A phenylalanine sits on a helix near the start of the target chain, its flat, nonpolar ring close to a positively charged arginine. The target is a phospholipase D-like domain-containing protein from a Bryobacterales bacterium, and the binder is a three-helix minibinder of 77 residues. Every complex here is a computer model, and every outcome is a prediction drawn from those models rather than a measurement.

Target sequence: MSARRQFLQSAVDSRNSVRELLQIIFTAELLSPSRCLWIVSPWLRDVPVLDNTTGSFLSLCPEFPRTEVRLSLVLRELVRHGSQLIIATRPEAANRQVVDHLRGSLDDGDVVYHERAELHAKGIVGDGYSLSGSMNLTFNGVDRLTEMLDFQTERGAVEQLRLSFRREYGGRI

Starting binder: MVKKKIKKFVKYAWKEIEEYAKKNNYEEARDILREILLALLIYEYVHPDDEDPEEIFKDLFDAYEEVEKAIEEKEKR

Backbone model:
Amino acid sequence: MSARRQFLQSAVDSRNSVRELLQIIFTAELLSPSRCLWIVSPWLRDVPVLDNTTGSFLSLCPEFPRTEVRLSLVLRELVRHGSQLIIATRPEAANRQVVDHLRGSLDDGDVVYHERAELHAKGIVGDGYSLSGSMNLTFNGVDRLTEMLDFQTERGAVEQLRLSFRREYGGRI
Amino acid sequence: MVKKKIKKFVKYAWKEIEEYAKKNNYEEARDILREILLALLIYEYVHPDDEDPEEIFKDLFDAYEEVEKAIEEKEKR
Repeated sequence: MSARRQFLQSAVDSRNSVRELLQIIFTAELLSPSRCLWIVSPWLRDVPVLDNTTGSFLSLCPEFPRTEVRLSLVLRELVRHGSQLIIATRPEAANRQVVDHLRGSLDDGDVVYHERAELHAKGIVGDGYSLSGSMNLTFNGVDRLTEMLDFQTERGAVEQLRLSFRREYGGRI
Repeated sequence: MVKKKIKKFVKYAWKEIEEYAKKNNYEEARDILREILLALLIYEYVHPDDEDPEEIFKDLFDAYEEVEKAIEEKEKR
């Protein structure tokens, strides 16, 4: 087993917060935006996802403020760089408000939004990773430990969830 | 362009890693290294054949192992 695979397995077994995983995921997204990014979460708030208080992310995104950067700003940046964004949540006004805020200056069609009374699978899926399991993108949810989540970078596992989300919600190949 | 973004991001991170190491805060240095290494692994799975940041990954991973050894030595005391 290569040192890289052993390192990934050790990190997956780590008891980190969802917030730490989100920063890893969105750092990777800013380096190489996914063609299609699925975010399937019953509850959605505009939570902080990157710590840019020291300017760590200015080399990737010069327009980011020197603060904790919120989900909507990161997602807007990804769409501006060519990502199609697919979001599914429960039908709730606070969820819609986040999506409406995100869409602000973006073209229609770049952000596809679905409402479902029940979500069969939950997670975030990009080109090279999937994060699935019992999570909510809310202020309390992102501080929970990752022990109930499945973070994958193996092509087979990622493709399995991508195909499921694409079948359910649409999206680019 | 992606390789240029990676180099700039890593260069800034090295400054932070070195500052934490100078203060013997090896745990924070390790956490930064871990985050970058995991983001690069995701990048490699997306770009297996094109732009491979192999040297950057190796340097970061070598630094990660050095910091882990420093944490281990600190804990033995």

The binder's second helix lies across target Phe7, Leu8, Ile24 and Ala28. Its first helix meets the target loop from Thr54 to Phe57, and its third faces target Arg4 and Phe7. All substitutions are in the binder, and each design is compared with the parent sequence, the best so far.

Problem: Would Glu44→Asp + Val46→Arg + Glu54→Thr + Phe61→Leu strengthen the binder's predicted grip?

Solution: No, it weakens it greatly, and the model finds no reliable pose. In the parent sequence, both glutamates form salt bridges with target Arg4, Val46 rests on target Asp127, and Phe61 meets target Phe7. Shortening one acid and removing the other may leave the arginine poorly paired, but no substitution is tested alone.

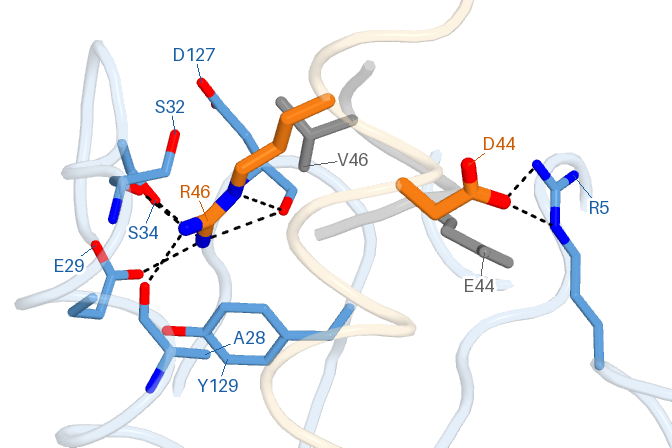
Val46→Arg and Glu44→Asp near target Arg5, Ser32 and Asp127, with old side chains gray, new ones orange and target residues blue. These views use one predicted model apiece and draw its polar contacts as dashes; the text goes by what most predictions agree on, which may be fewer bonds.

Problem: Good or bad for predicted binding: Tyr43→Trp?

Solution: Bad. On the second helix, tyrosine lies against target Ser32, whereas tryptophan only grazes it. The larger ring probably fits this spot less well, and a new salt bridge from binder Asp52 to target Arg4 does not compensate.

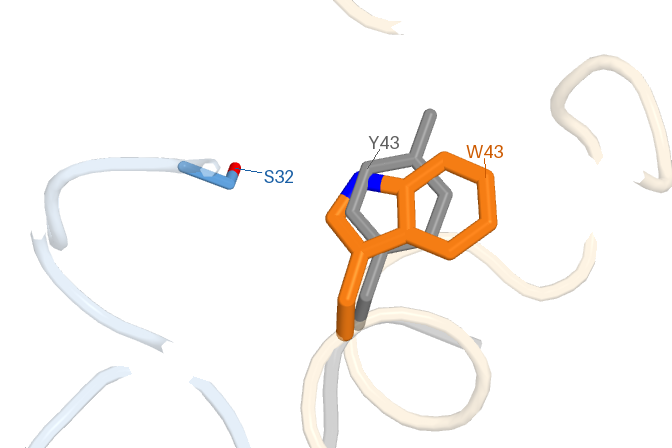
Tyr43→Trp beside target Ser32.

Problem: Does the Phe57→Asp variant show enhanced predicted affinity over the parent sequence?

Solution: No, diminished. This third-helix position trades a ring against target Arg4 for a salt bridge, and binder Ile42 loses touch with target Tyr129. With Glu44 and Glu54 already pairing with the arginine, another acid may be worth less than the ring's packing.

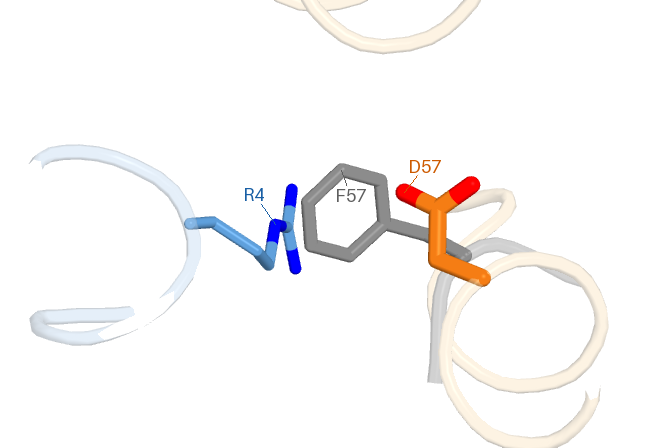
Phe57→Asp beside target Arg4.

Problem: True or false: the Leu38→Met variant is predicted to bind less tightly than the parent sequence.

Solution: False; it is predicted to bind more tightly. Methionine keeps leucine's contacts with target Phe7, Leu8, Ala11 and Ile24 and also reaches target Phe151. Its longer, flexible side chain probably fits this hydrophobic patch better. Met38 joins the parent sequence.

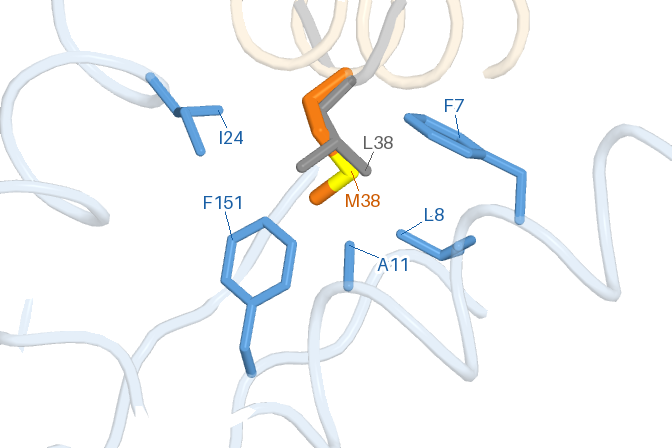
Leu38→Met among target Phe7, Leu8, Ala11, Ile24 and Phe151.

Problem: Would Phe57→Tyr tighten the modelled hold on the target?

Solution: No, it loosens it. Both rings lie against target Arg4, so the contacts do not explain the decline.

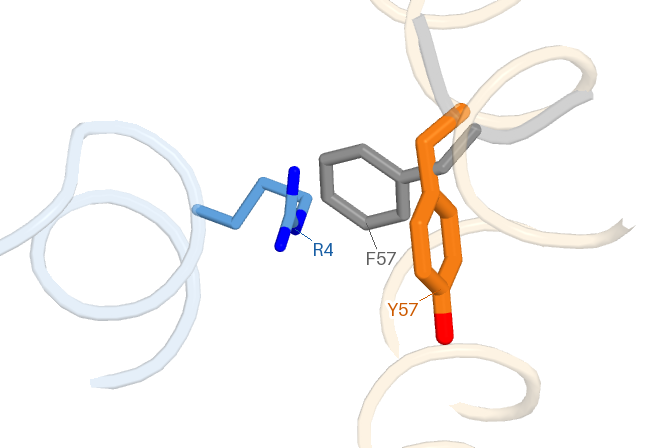
Phe57→Tyr next to target Arg4.

Problem: Is Leu37→Ile + Tyr64→Gln expected to be good or bad for binding?

Solution: Very bad. Both original residues touch target Phe7. Isoleucine still does, but glutamine makes no lasting contact. Binder Met38 also loses target Phe151, and binder Ile42 loses target Gly128 and Tyr129. Uncovering Phe7 or shifting the second helix could each contribute.

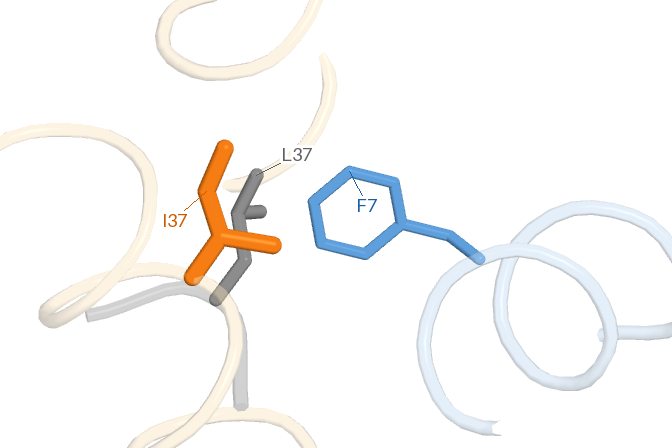
Leu37→Ile beside target Phe7.

Problem: Does Glu16→Phe + Ile32→Met + Ala39→Ser + Phe57→Tyr enhance computed affinity?

Solution: Yes, it does. On the first helix, Phe16 replaces a hydrogen bond to target Thr54 with packing against Thr54 and Ser56. Met32 brushes target Ser56, where isoleucine had no stable contact. Ser39 keeps alanine's fit against target Thr27 and Ala28, and its hydroxyl adds a hydrogen bond to the backbone of target Ile24. Tyr57 stays on target Arg4.

Neighboring contacts shift too: binder Tyr12 gains target Ser59, while Met38 gives up target Phe151. Since Tyr57 hurt on its own, the benefit probably comes from the others or from the combination. All four substitutions carry forward.

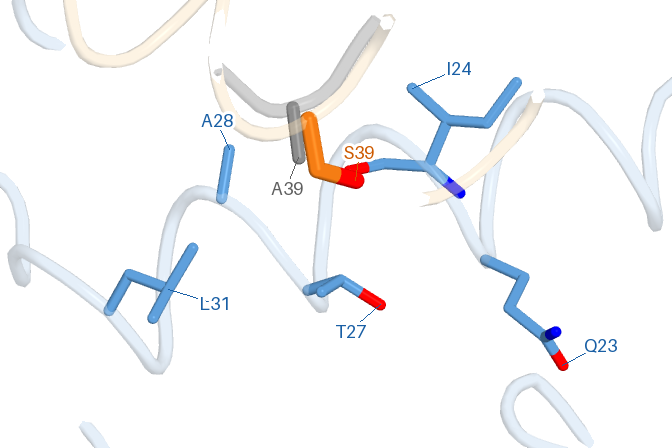
Ala39→Ser near target Ile24, Thr27 and Ala28.

Problem: True or false: Ile6→Val + Phe16→Val + Leu37→Lys + Tyr57→Thr lowers predicted affinity.

Solution: True, sharply, with no trustworthy pose. The design removes the rings that lay on target Thr54, Ser56 and Arg4, shortens a side chain near target Leu31, and puts a charge where leucine met target Phe7. Lost nonpolar packing is a plausible cause, though the effects cannot be separated.

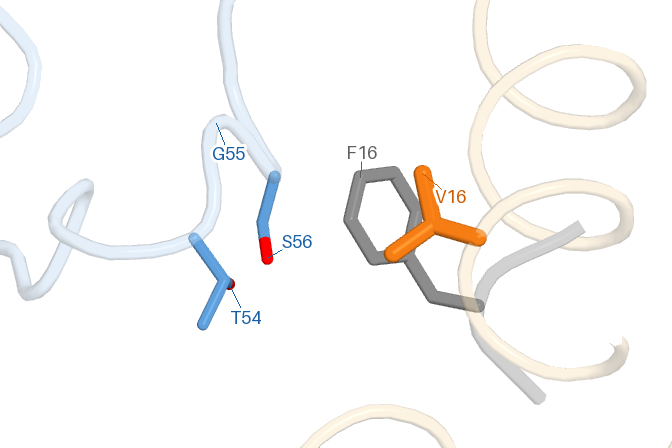
Phe16→Val beside target Thr54, Gly55 and Ser56.

Problem: Would Met32→Gln + Leu40→Tyr + Ile42→Val + Tyr64→Pro give a firmer predicted grip?

Solution: No, a far weaker one, and the model cannot place the binder with confidence. Met32 and Leu40 only skim the target, but Ile42 nestles among target Leu8, Ile25, Ala28, Tyr129 and Phe151. Valine may underfill that pocket. Proline, besides removing a ring from target Phe7, may disrupt the third helix.

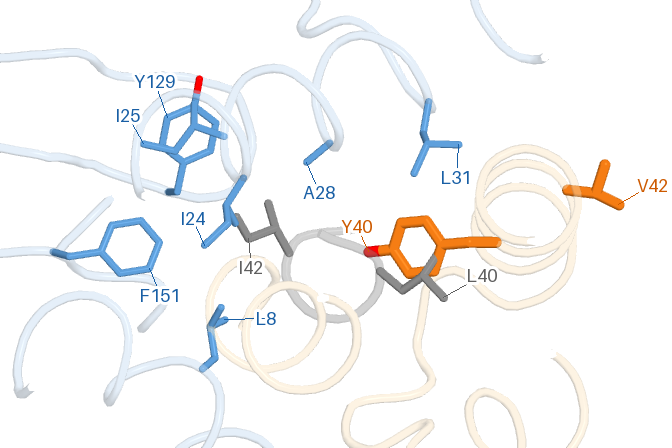
Ile42→Val and Leu40→Tyr, overlaid on the parent sequence's pose, near target Ala28, Leu31, Tyr129 and Phe151.

Problem: Good or bad for modelled binding: Lys8→Leu + Phe16→Tyr + Tyr45→Met + Phe61→Trp?

Solution: Bad, by a wide margin. Several contacts look like gains: binder Leu8 settles on target Ser59, Tyr16 hydrogen-bonds to the backbone of target Thr54, and Trp61 reaches target Arg4 as well as Phe7. However, Met45 loses tyrosine's contact with target Thr153, and binder Tyr12 and Arg34 lose hydrogen bonds to the target backbone. New local contacts may come at the expense of the overall fit.

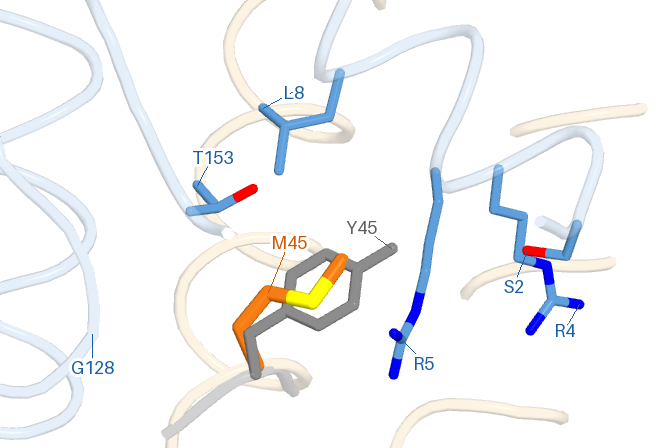
Tyr45→Met near target Arg5, Leu8 and Thr153.

Problem: Is affinity predicted to improve with Tyr45→Leu + Phe61→Asn?

Solution: No, it falls steeply. Leu45 keeps target Thr153 but loses target Arg5 and Leu8, while Asn61 lets go of target Phe7. Binder Ile42 also slips from target Leu8 and Ile25. The smaller side chains seem unable to cover what the two rings did.

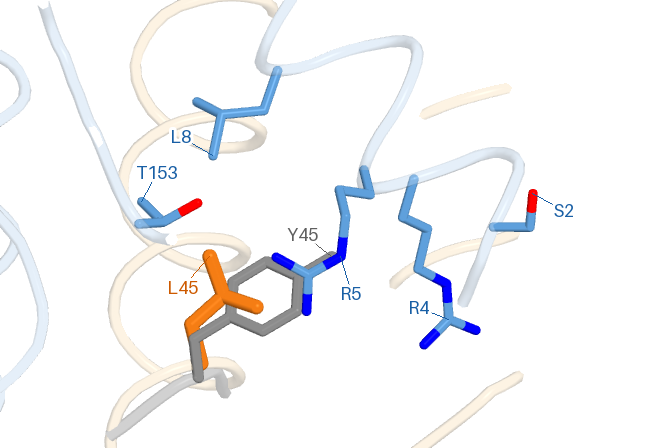
Tyr45→Leu near target Arg5, Leu8 and Thr153.

Problem: True or false: the Lys8→Leu + Phe61→Ile variant is expected to bind less tightly.

Solution: True, much less tightly, with no dependable pose. Lys8 only grazes target Ser59, whereas Phe61 meets target Phe7. Leucine, tryptophan, asparagine and now isoleucine at position 61 all appear in much poorer designs. This suggests that phenylalanine's shape matters, although it is never replaced alone.

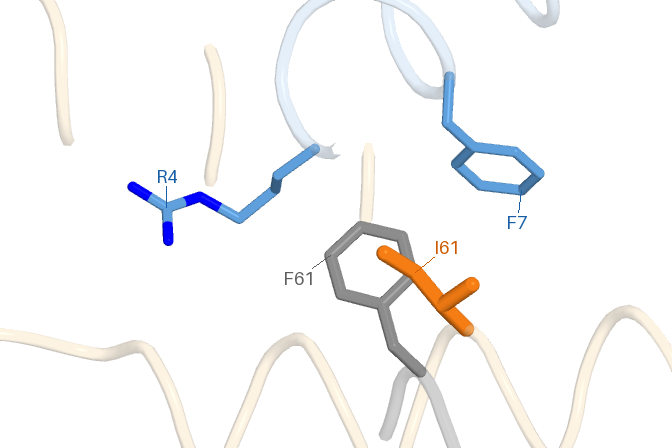
Phe61→Ile near target Arg4 and Phe7.

Problem: Would Tyr12→Leu + Tyr43→Glu strengthen binding in the model?

Solution: No, it weakens it severely, leaving the pose uncertain. In the parent sequence, Tyr12 hydrogen-bonds to the backbone of target Gly55 and lies on target Ser56 and Ser59, while Tyr43 covers target Ser32. Leucine has no hydroxyl to offer and glutamate no broad ring, so either loss could matter.

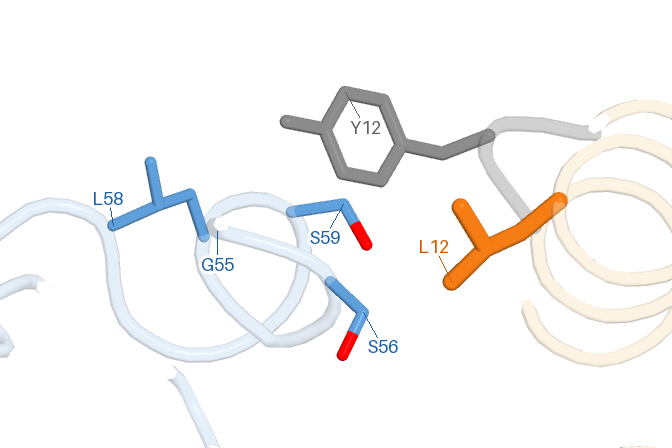
Tyr12→Leu, overlaid on the parent sequence's pose, near target Gly55, Ser56 and Ser59.

Problem: Good or bad for computed binding: Lys5→Arg + Pro53→Ala?

Solution: Good, though the contacts do not show why. Binder Arg5 stays on target Leu60 but lacks lysine's contact with target Leu31 and its hydrogen bond to the backbone of target Leu30. Binder Ile6 now rests on Leu31. Position 53 makes no lasting target contact either way, so alanine might act by steadying the third helix. Both substitutions enter the parent sequence.

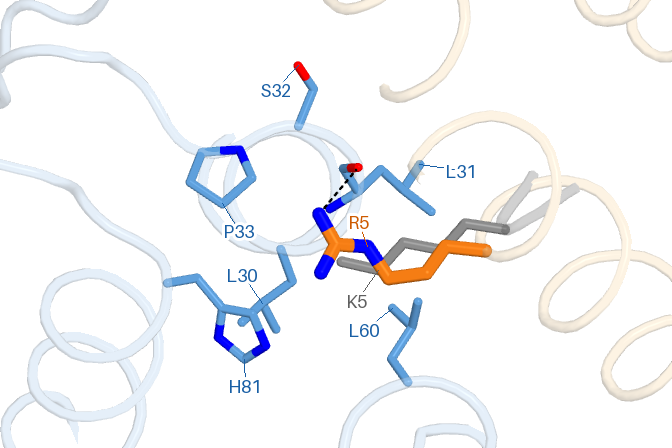
Lys5→Arg near target Leu30, Leu31 and Leu60.

Problem: Does the Ala13→Gln variant have higher predicted affinity?

Solution: No, lower. Alanine had no stable target contact, and glutamine adds a hydrogen bond to the backbone of target Ser56. Yet binder Arg5, Ile6 and Met38 lose target Leu60, Leu31 and Phe7, respectively. Despite some new packing elsewhere, the longer side chain may nudge the binder out of position.

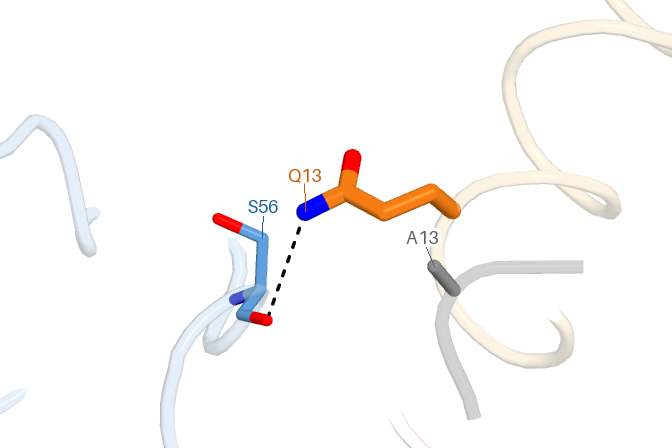
Ala13→Gln beside target Ser56.

Problem: True or false: Glu35→Gln + Glu51→Asp reduces predicted binding.

Solution: False; it is roughly equal. Gln35 removes a negative charge near target Glu20, keeps its contact with target Ile24, and hydrogen-bonds to target Thr27 instead of Gln23. Position 51 stays clear of the target. These changes may offset one another, and the parent sequence stands.

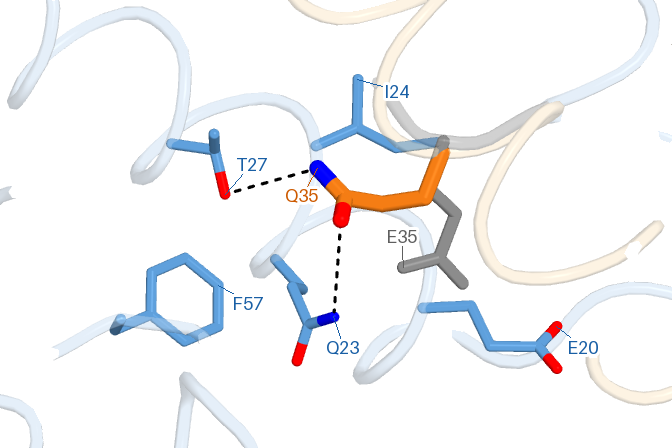
Glu35→Gln near target Glu20, Gln23, Ile24 and Thr27.

The best design overall carries Lys5→Arg + Glu16→Phe + Ile32→Met + Leu38→Met + Ala39→Ser + Pro53→Ala + Phe57→Tyr. It is predicted to bind far better than the starting binder, with a confidently modelled interface.

Final binder: MVKKRIKKFVKYAWKFIEEYAKKNNYEEARDMLREILMSLLIYEYVHPDDEDAEEIYKDLFDAYEEVEKAIEEKEKR

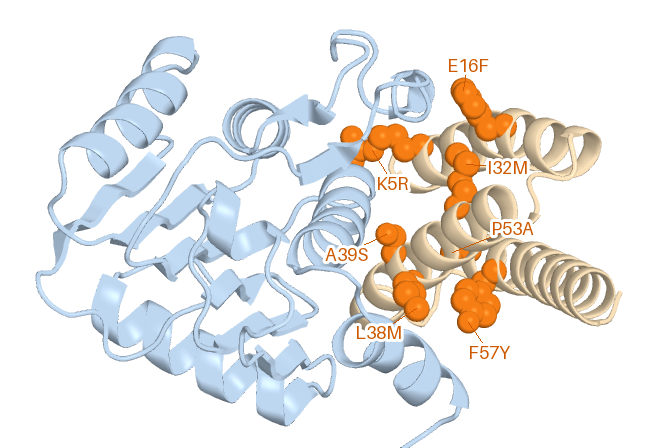
The final complex, with the target pale blue, the binder pale orange and side chains that differ from the start as orange spheres.

The predictions favor nonpolar cover for target Phe7 and its neighbors: flexible Met38, supported by Leu37 and Tyr64, with Ile42 against target Ala28, Tyr129 and Phe151. Target Arg4 is well served by binder Glu44 and Glu54 plus a ring at position 57. The best design also lays the rings of Phe9, Tyr12 and Phe16 along the target from Thr54 to Leu60, and fits small, polar Ser39 by the backbone of target Ile24. Tyr43, Tyr45 and Phe61 appear worth keeping, though only Tyr43 is tested alone.

The predictions discourage tryptophan at binder position 43, aspartate at 57, glutamine at 13, and combinations that strip away aromatic rings. On this target, an added hydrogen bond or salt bridge does not appear to repay the loss of good packing.